Reading a nanobody interface with a phage head-tail adaptor

The starting design is a nanobody that sits against the strands of a putative SPP1-family phage head-tail adaptor, touching it with its framework as well as its CDR loops. All structures and binding outcomes here come from computation, and none from experiment.

Target: MPKKQTNNLRWKALLVVLTSDVDENDRPTIIRTFKRDIYFQDIGTTAQEKYLSLQAKTDVVRRIKVRWDKTITEKDNGIRIDGVDFNITRIYTDTEKREMELSLAYVN

Starting design: EVQLVESGGGLVQAGESLRLSCAASGSSISNYDGGWYRQPPGKQREGVAAIERNGSISYAESVKGRFAISKANAKNTVYLQMNSLRPEDTAVYYCKVSNMADSYWGQGTQVTVSS

Predicted starting complex, target first:
């Protein structure tokens, strides 16, 4: 039987793992590999405002709310939204509500 | 509503290849992201590969360089080409398609890799 799951946070991104490596010229680089889908709500914005921000691909720091997952860290993880990579610059955790807020910056 | 049916699993020897197919029906998957997950025996389900609607592709570290995901919108199908299979790739493989509102999962197809 087919499975259906409704997304309760309304937006989808990829949670990625950051690993240090070198490129073809032995320069330091960060490799981003897929871990899982992650669902989020943009903090303080409407869905339309969030959609427009993604269309413009702005460089502004974003804050998103996700389900609490203690394995997510600024050092080891990143967020990919519609093909655009972000670094996690800060995590605020609300364990009582089982939620966390991730502050995001564009990858240089 | 989207219904997904995986196929292409089976028993193979280490080093061989398999191609998994995930045929969608009910609606077009053009506006959905595609993905593959797997559940090894006795372990939690883990992500394998993702392909976003814009064509961006991501792989788990353990399969990078060996597996290739693709989505053929005209055939309403998501694929996973699995090369250089190893015994640790043994798992039930699940297809997923998703967007902002909904996600859908297939029933899974068993892949067993013997040494």
């Amino acid at each position: 039987m087919p499975k259906k799951q409704t997304n309760n946070l309304r937006w989808k991104a990829l949670l990625v793992v950051l690993t240090s490596d070198v490129d073809e010229n032995d320069r330091p680089t960060i490799i981003r590999t897929f871990k899982r889908d992650i669902y989020f709500q943009d903090i303080g914005t409407t869905a339309q405002e969030k959609y427009l921000s993604l269309q413009a691909k702005t460089d502004v720091v974003r804050r998103i709310k996700v389900r609490w997952d203690k394995t997510i860290t600024e050092k080891d993880n990143g967020i990919r939204i519609d093909g655009v990579d972000f670094n996690i610059t800060r995590i605020y955790t609300d364990t009582e509500k089982r939620e966390m807020e991730l502050s995001l910056a564009y990858v240089n | 509503e989207v219904q997904l049916v995986e196929s292409g699993g089976g028993l193979v020897q280490a080093g061989e290849s398999l191609r998994l197919s995930c045929a969608a029906s009910g609606s077009s998957i053009s506006n959905y992201d595609g993905g593959w997950y797997r559940q090894p025996p006795g372990k939690q389900r883990e992500g394998v590969a993702a392909i976003e609607r814009n064509g961006s592709i991501s792989y788990a570290e353990s399969v990078k360089g060996r597996f290739a995901i693709s989505k053929a919108n005209a055939k309403n199908t998501v694929y996973l080409q699995m090369n250089s299979l190893r015994p640790e790739d043994t798992a039930v493989y699940y297809c997923k398609v998703s967007n902002m509102a909904d996600s859908y999962w297939g029933q899974g197809t068993q892949v067993t890799v013997s040494s």

Numbering runs sequentially along each chain rather than by an antibody scheme. Binder G47 and Y59 form backbone hydrogen bonds with target K35 and F34, and binder Y37 and A50 rest against F34. Binder D33 and K96 make salt bridges to target K12 and D37, while CDR3 reaches target N7 and W11. Each round modifies the best design so far and is compared with it. Substitutions always name binder residues.

Round 1. What does E52→Q in CDR2 do?

Prediction: The design ranks about the same, and the start is kept. Glutamine, like glutamate, lies against target L14 and D82 and hydrogen-bonds to the G83 backbone, so the charge seems unimportant here.

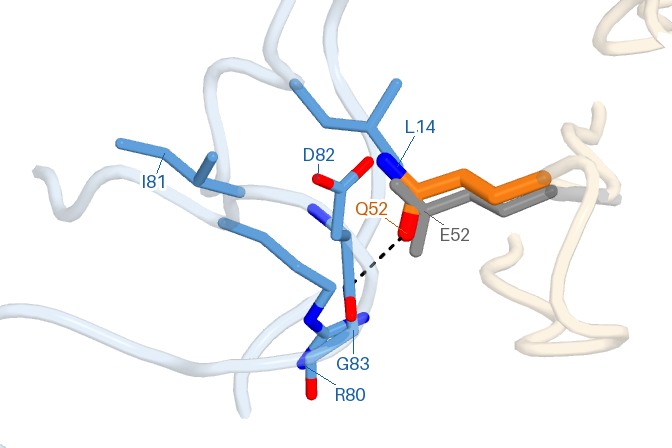
E52→Q beside target L14, D82 and G83, with the old side chain gray, the new one orange and the target's residues blue. In every panel, a dashed line is a polar contact in that particular model; the text goes by what most predictions agree on, which may be fewer bonds.

Round 2. How does A101→Q + S103→L in CDR3 fare?

Prediction: It ranks lower. A101 had a backbone hydrogen bond to target N7, and S103 only grazed target Q5 and Y39. The variant cannot be placed reliably, so neither substitution can be singled out.

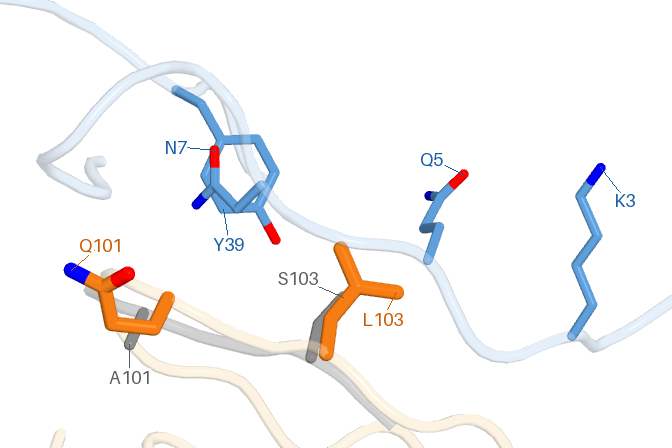
A101→Q + S103→L near target Q5, N7 and Y39.

Round 3. What follows from E52→P + S58→L + A101→I, spanning CDR2 and CDR3?

Prediction: The variant is predicted to bind better and becomes the best design so far. Proline gives up the contacts of E52. Position 58 trades contact with target F34 and a hydrogen bond to R80 for leucine packing against R32 and R80, whose long side chains offer nonpolar surface. Position 101 swaps its bond to target N7 for contact with W11. Added hydrophobic packing may explain the gain, but the credit is shared.

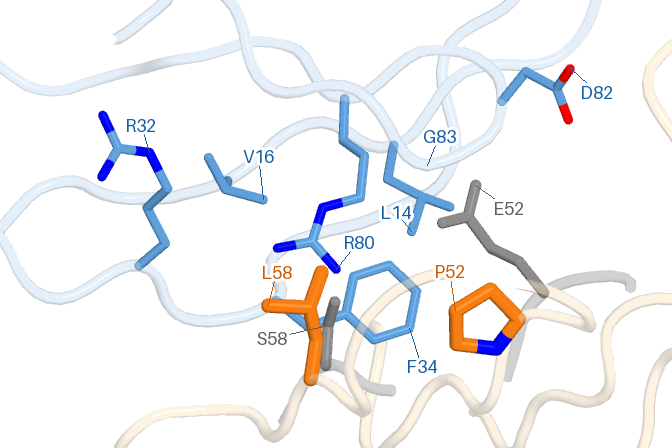
E52→P + S58→L among target L14, R32, F34, R80 and D82.

Round 4. What happens with M100→G in CDR3?

Prediction: Binding is predicted to be worse. Glycine keeps the backbone hydrogen bond to target K12 but loses methionine's packing against W11 and D82, and binder S98 no longer bonds to K12. Those losses may matter in this setting.

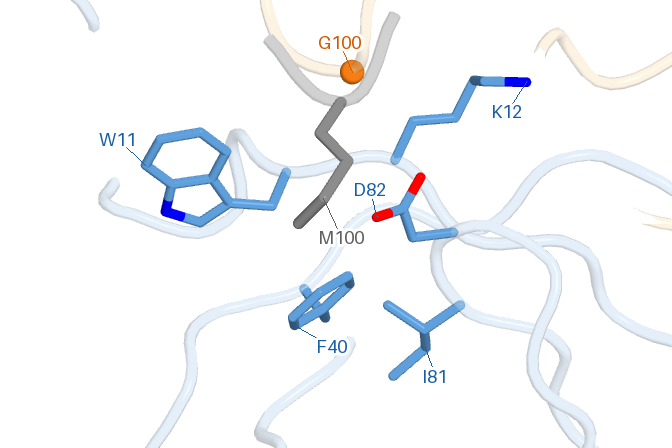
M100→G near target W11, K12 and D82.

Round 5. And Y59→S in CDR2?

Prediction: This design ranks lower. The backbone bond to target F34 survives, and binder L58 even gains contact with target V16, so the contacts do not explain the drop.

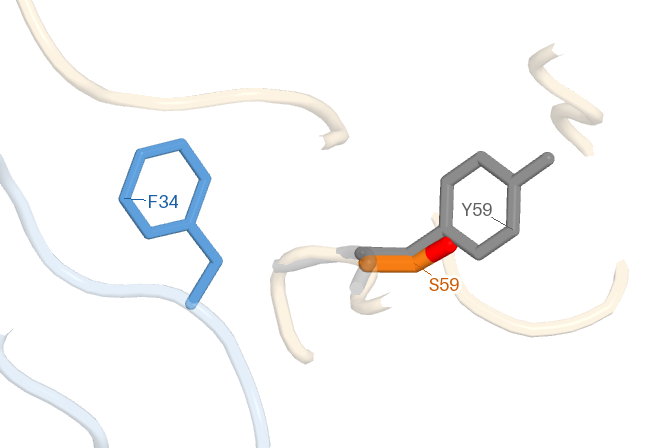
Y59→S beside target F34.

Round 6. What is the effect of K96→Q at the base of CDR3?

Prediction: It ranks higher and is carried forward. Lysine made a salt bridge to target D37 and a hydrogen bond to Y39, whereas glutamine hydrogen-bonds to both K12 and D37. A neutral amide can donate and accept, which probably suits a spot between opposite charges. The gain comes even though binder D33 loses its salt bridge to K12.

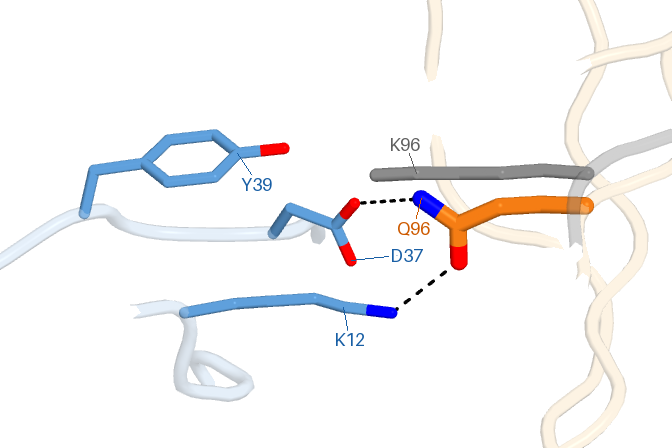
K96→Q with target K12, D37 and Y39.

Round 7. How does P52→E + M100→G + S103→D compare?

Prediction: The combination is predicted to bind worse. E52 gains a salt bridge to target R80 and a bond to the G83 backbone, and D103 bonds to target Y39. However, packing against target W11 disappears, as do hydrogen bonds from binder S56 to R80 and from binder S98 to K12. The new polar contacts apparently do not compensate.

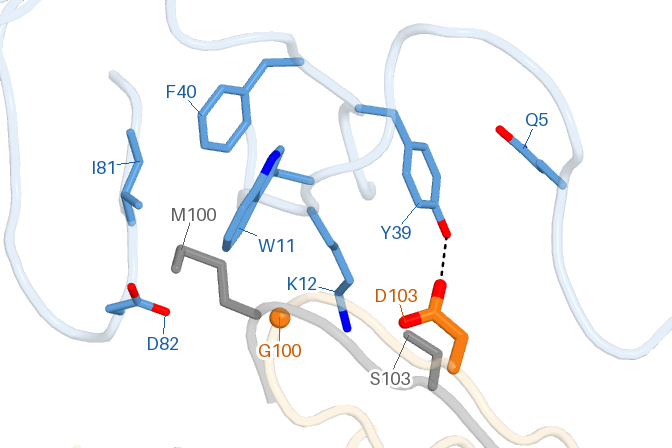
M100→G + S103→D near target W11, K12 and Y39.

Round 8. What comes of L58→K + Y59→A + S103→G?

Prediction: The design ranks far lower, with no dependable pose. L58 had nestled against target V16, R32 and R80, where lysine could be repelled by the arginines. Shrinking Y59 was also unfavorable in round 5, and S103 had only brushed target K12. The cause cannot be isolated.

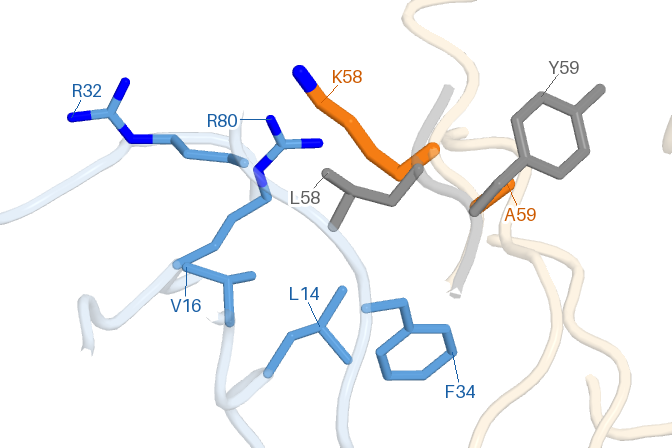
L58→K + Y59→A overlaid on the earlier pose, near target V16, R32, F34 and R80.

Round 9. What does M100→G do with Q96 in place?

Prediction: It ranks about level, and M100 stays. Contact with target W11 is lost again, but binder R45 gains a salt bridge to target D37 and Q96 packs against K12. These may offset the loss, so methionine's value seems to depend on its surroundings.

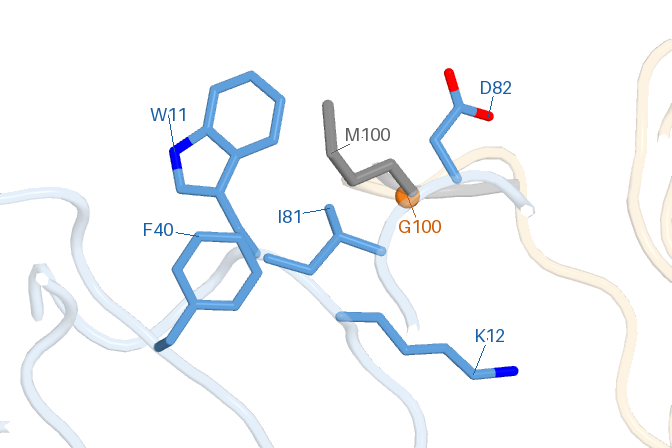
M100→G with target W11, K12 and F40.

Round 10. What about S56→E in CDR2 + S103→Y in CDR3?

Prediction: The pair is predicted to bind better, and both substitutions are kept. E56 retains the backbone hydrogen bond to target R80 but loses serine's other bond to it. Where S103 hardly reached the target, tyrosine lies against K12 and Y39 and hydrogen-bonds to Q5 and the R10 backbone. Binder M100 also picks up target F40. The ring is the likelier contributor, though it is not tested alone here.

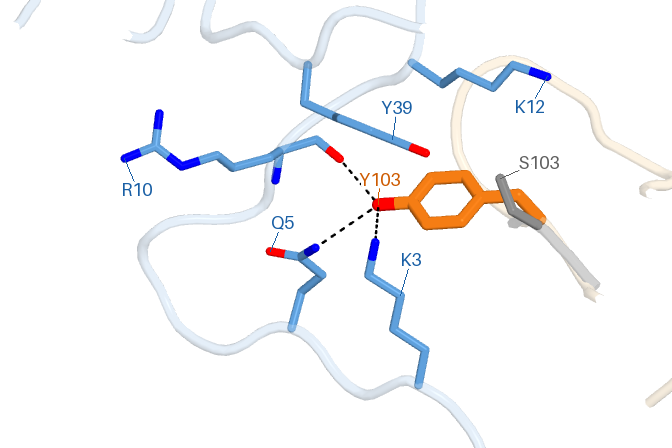
S103→Y among target Q5, R10, K12 and Y39.

Round 11. How does Q96→K + Y103→D turn out?

Prediction: It ranks far lower. K96 regains its salt bridge to target D37 but sits close to the positive K12. D103 bonds to target Y39 but approaches the negative D37 and lacks tyrosine's bonds to Q5 and R10. Like-charge repulsion plausibly adds to the cost of losing the ring.

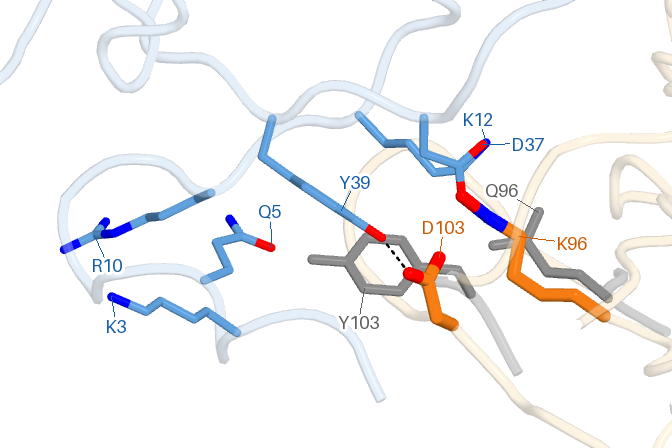
Q96→K + Y103→D near target K12, D37 and Y39.

Round 12. What results from R53→K + Y59→R in CDR2, together with S98→M in CDR3?

Prediction: Predicted binding is much worse. K53 fails to keep arginine's salt bridge to target D82, while R59 preserves the backbone bond to F34. M98 replaces a hydrogen bond to target K12 with packing against K12 and L14. Binder Y37 and Q96 also lose their bonds to target D37, although binder R45 gains a salt bridge there. The disrupted polar network may be responsible.

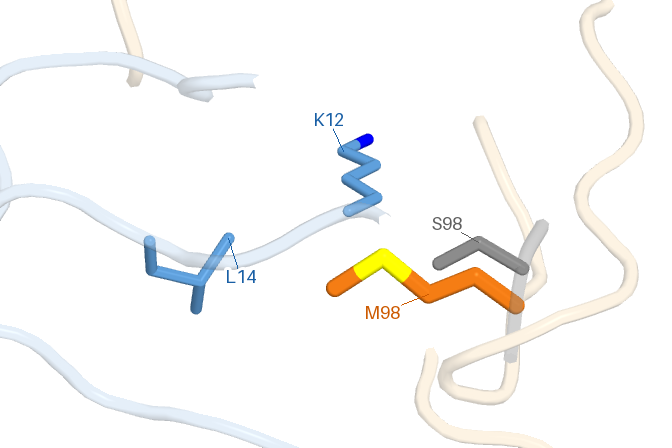
S98→M beside target K12 and L14.

Round 13. Where does Q96→L + Y103→F rank?

Prediction: Far lower, and its placement is uncertain. Leucine cannot make glutamine's hydrogen bonds to target K12 and D37, and phenylalanine lacks the hydroxyl for bonding to Q5 and R10. Leaving charged groups beside a nonpolar side chain could be especially costly.

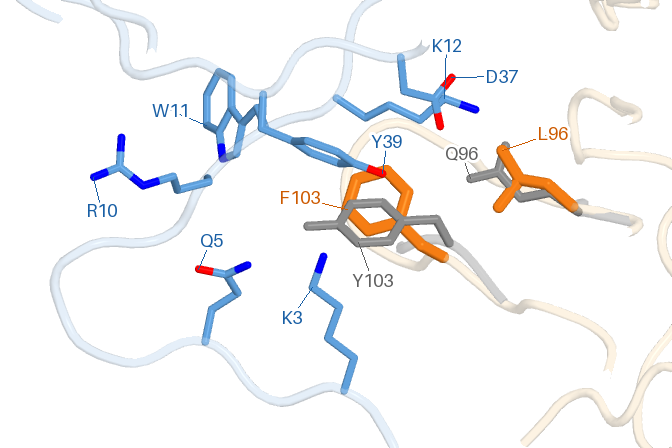
Q96→L + Y103→F overlaid on the earlier pose, near target Q5, R10, K12 and D37.

Round 14. What does M100→G do alongside E56 and Y103?

Prediction: The ranking is essentially unchanged, and M100 is retained. Packing against target W11 and F40 goes, along with hydrogen bonds to D37 and K12 from other binder residues. The backbone bond to K12 persists, binder R45 pairs with D37, and binder L58 gains target T33 and F34, perhaps balancing the losses.

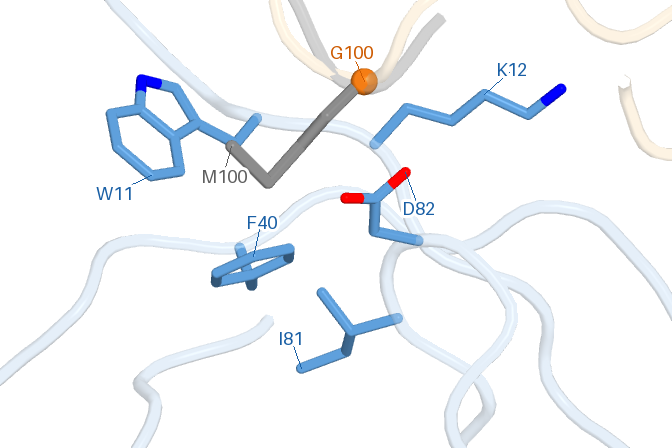
M100→G beside target W11, K12 and F40.

Round 15. What is the outcome of Y103→N?

Prediction: The variant is predicted to bind worse. Asparagine still touches target K12 but no longer reaches Q5, R10 or Y39, and binder Y37 and Q96 lose their bonds to target D37. This single substitution suggests that the large ring matters.

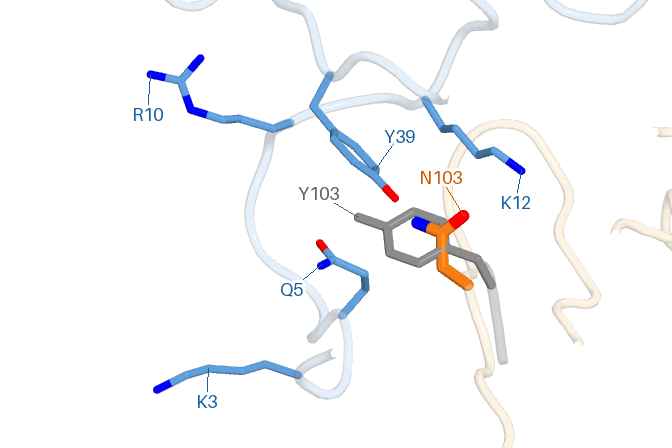
Y103→N with target Q5, R10, K12 and Y39.

Round 16. How does Q96→R fare?

Prediction: It ranks much lower, and no reliable pose emerges. Glutamine linked target K12 and D37. Arginine is bulkier and, like lysine, would bring positive charge near K12, a likely reason for the drop.

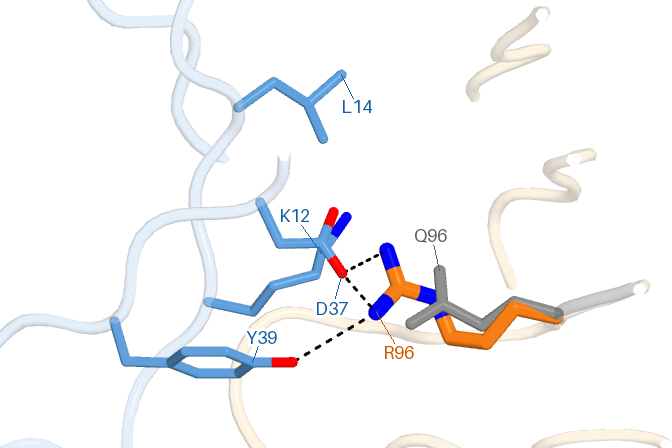
Q96→R near target K12, D37 and Y39.

Round 17. What happens with A50→L in CDR2, joined by Q96→W + Y103→E?

Prediction: Binding is predicted to be far worse. Without a trustworthy pose, the reasons are tentative. Leucine may crowd target F34, where alanine fitted, tryptophan cannot copy glutamine's link between K12 and D37, and glutamate removes the ring against Y39.

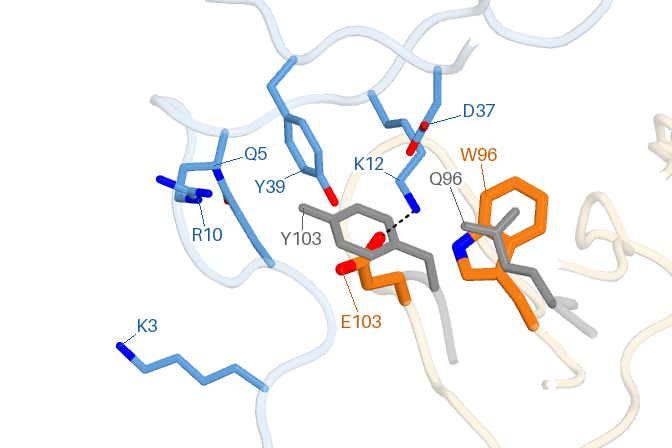
Q96→W + Y103→E among target Q5, K12, D37 and Y39.

Round 18. And A50→S + Y103→F?

Prediction: This pair ranks about the same and is not adopted. Serine touches target F34 as alanine did. Phenylalanine keeps the packing against target K12 and Y39 while dropping the bonds to Q5 and R10. The ring therefore seems more important than its hydroxyl, which points to L96 as the main problem in round 13.

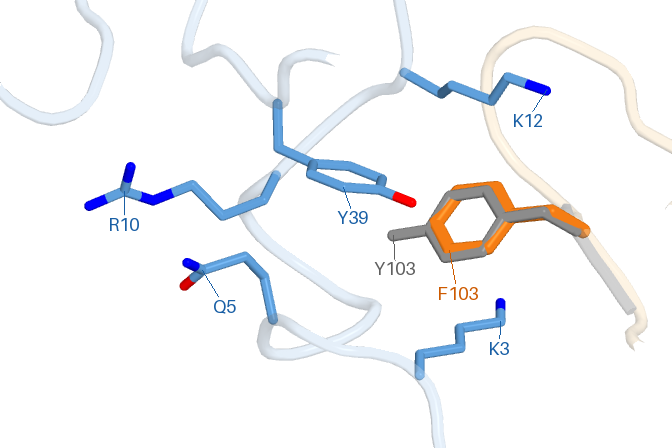
Y103→F near target Q5, R10, K12 and Y39.

Round 19. What does Q96→T + Y103→S do?

Prediction: The design ranks lower. Threonine makes no lasting contact where glutamine bonded to target K12 and D37, and serine only skims Y39. The nanobody shifts, restoring the salt bridge from its D33 to target K12 but losing the hydrogen bonds of its Y37. Both replacements are probably too short for their sites.

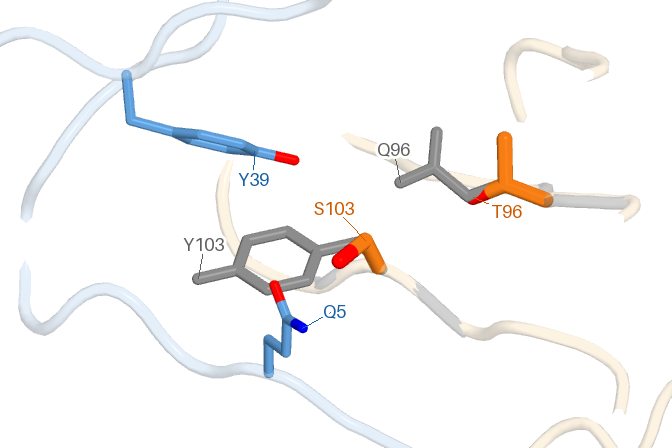
Q96→T + Y103→S near target Q5 and Y39, with the old binder overlaid on the new pose.

The best design overall comes from round 10 and carries E52→P + S56→E + S58→L + K96→Q + A101→I + S103→Y. It is predicted to bind far better than the start, with a confidently modelled interface.

Final design: EVQLVESGGGLVQAGESLRLSCAASGSSISNYDGGWYRQPPGKQREGVAAIPRNGEILYAESVKGRFAISKANAKNTVYLQMNSLRPEDTAVYYCQVSNMIDYYWGQGTQVTVSS

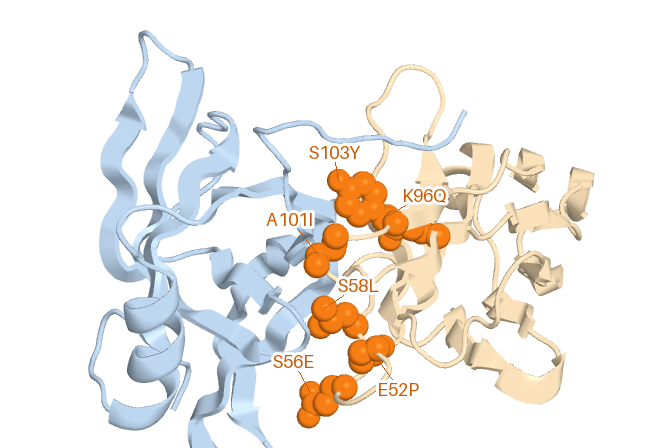
The final complex, with the target pale blue, the binder pale orange and side chains that differ from the start as orange spheres.

For this target, the predictions favor a neutral hydrogen-bonding network around its K12 and D37, built from glutamine at binder 96 with support from binder Y37 and S98. They favor an aromatic ring at binder 103 against target K12 and Y39. Backbone bonds from binder G47 and Y59 hold the target's K35 and F34, with tyrosine preferred over serine at 59. The best design also has a small residue at 50 against target F34, leucine at 58 against V16, R32 and R80, and arginine at 53 paired with D82, though none is tested alone. Methionine at 100 covers target W11 but appears dispensable once Q96 is present.

The predictions argue against positive charge at binder 96 and, less directly, against nonpolar or short side chains there. They also disfavor small or acidic replacements for the ring at 103. An added salt bridge does not by itself earn a higher rank on this surface, where opposite charges lie close together.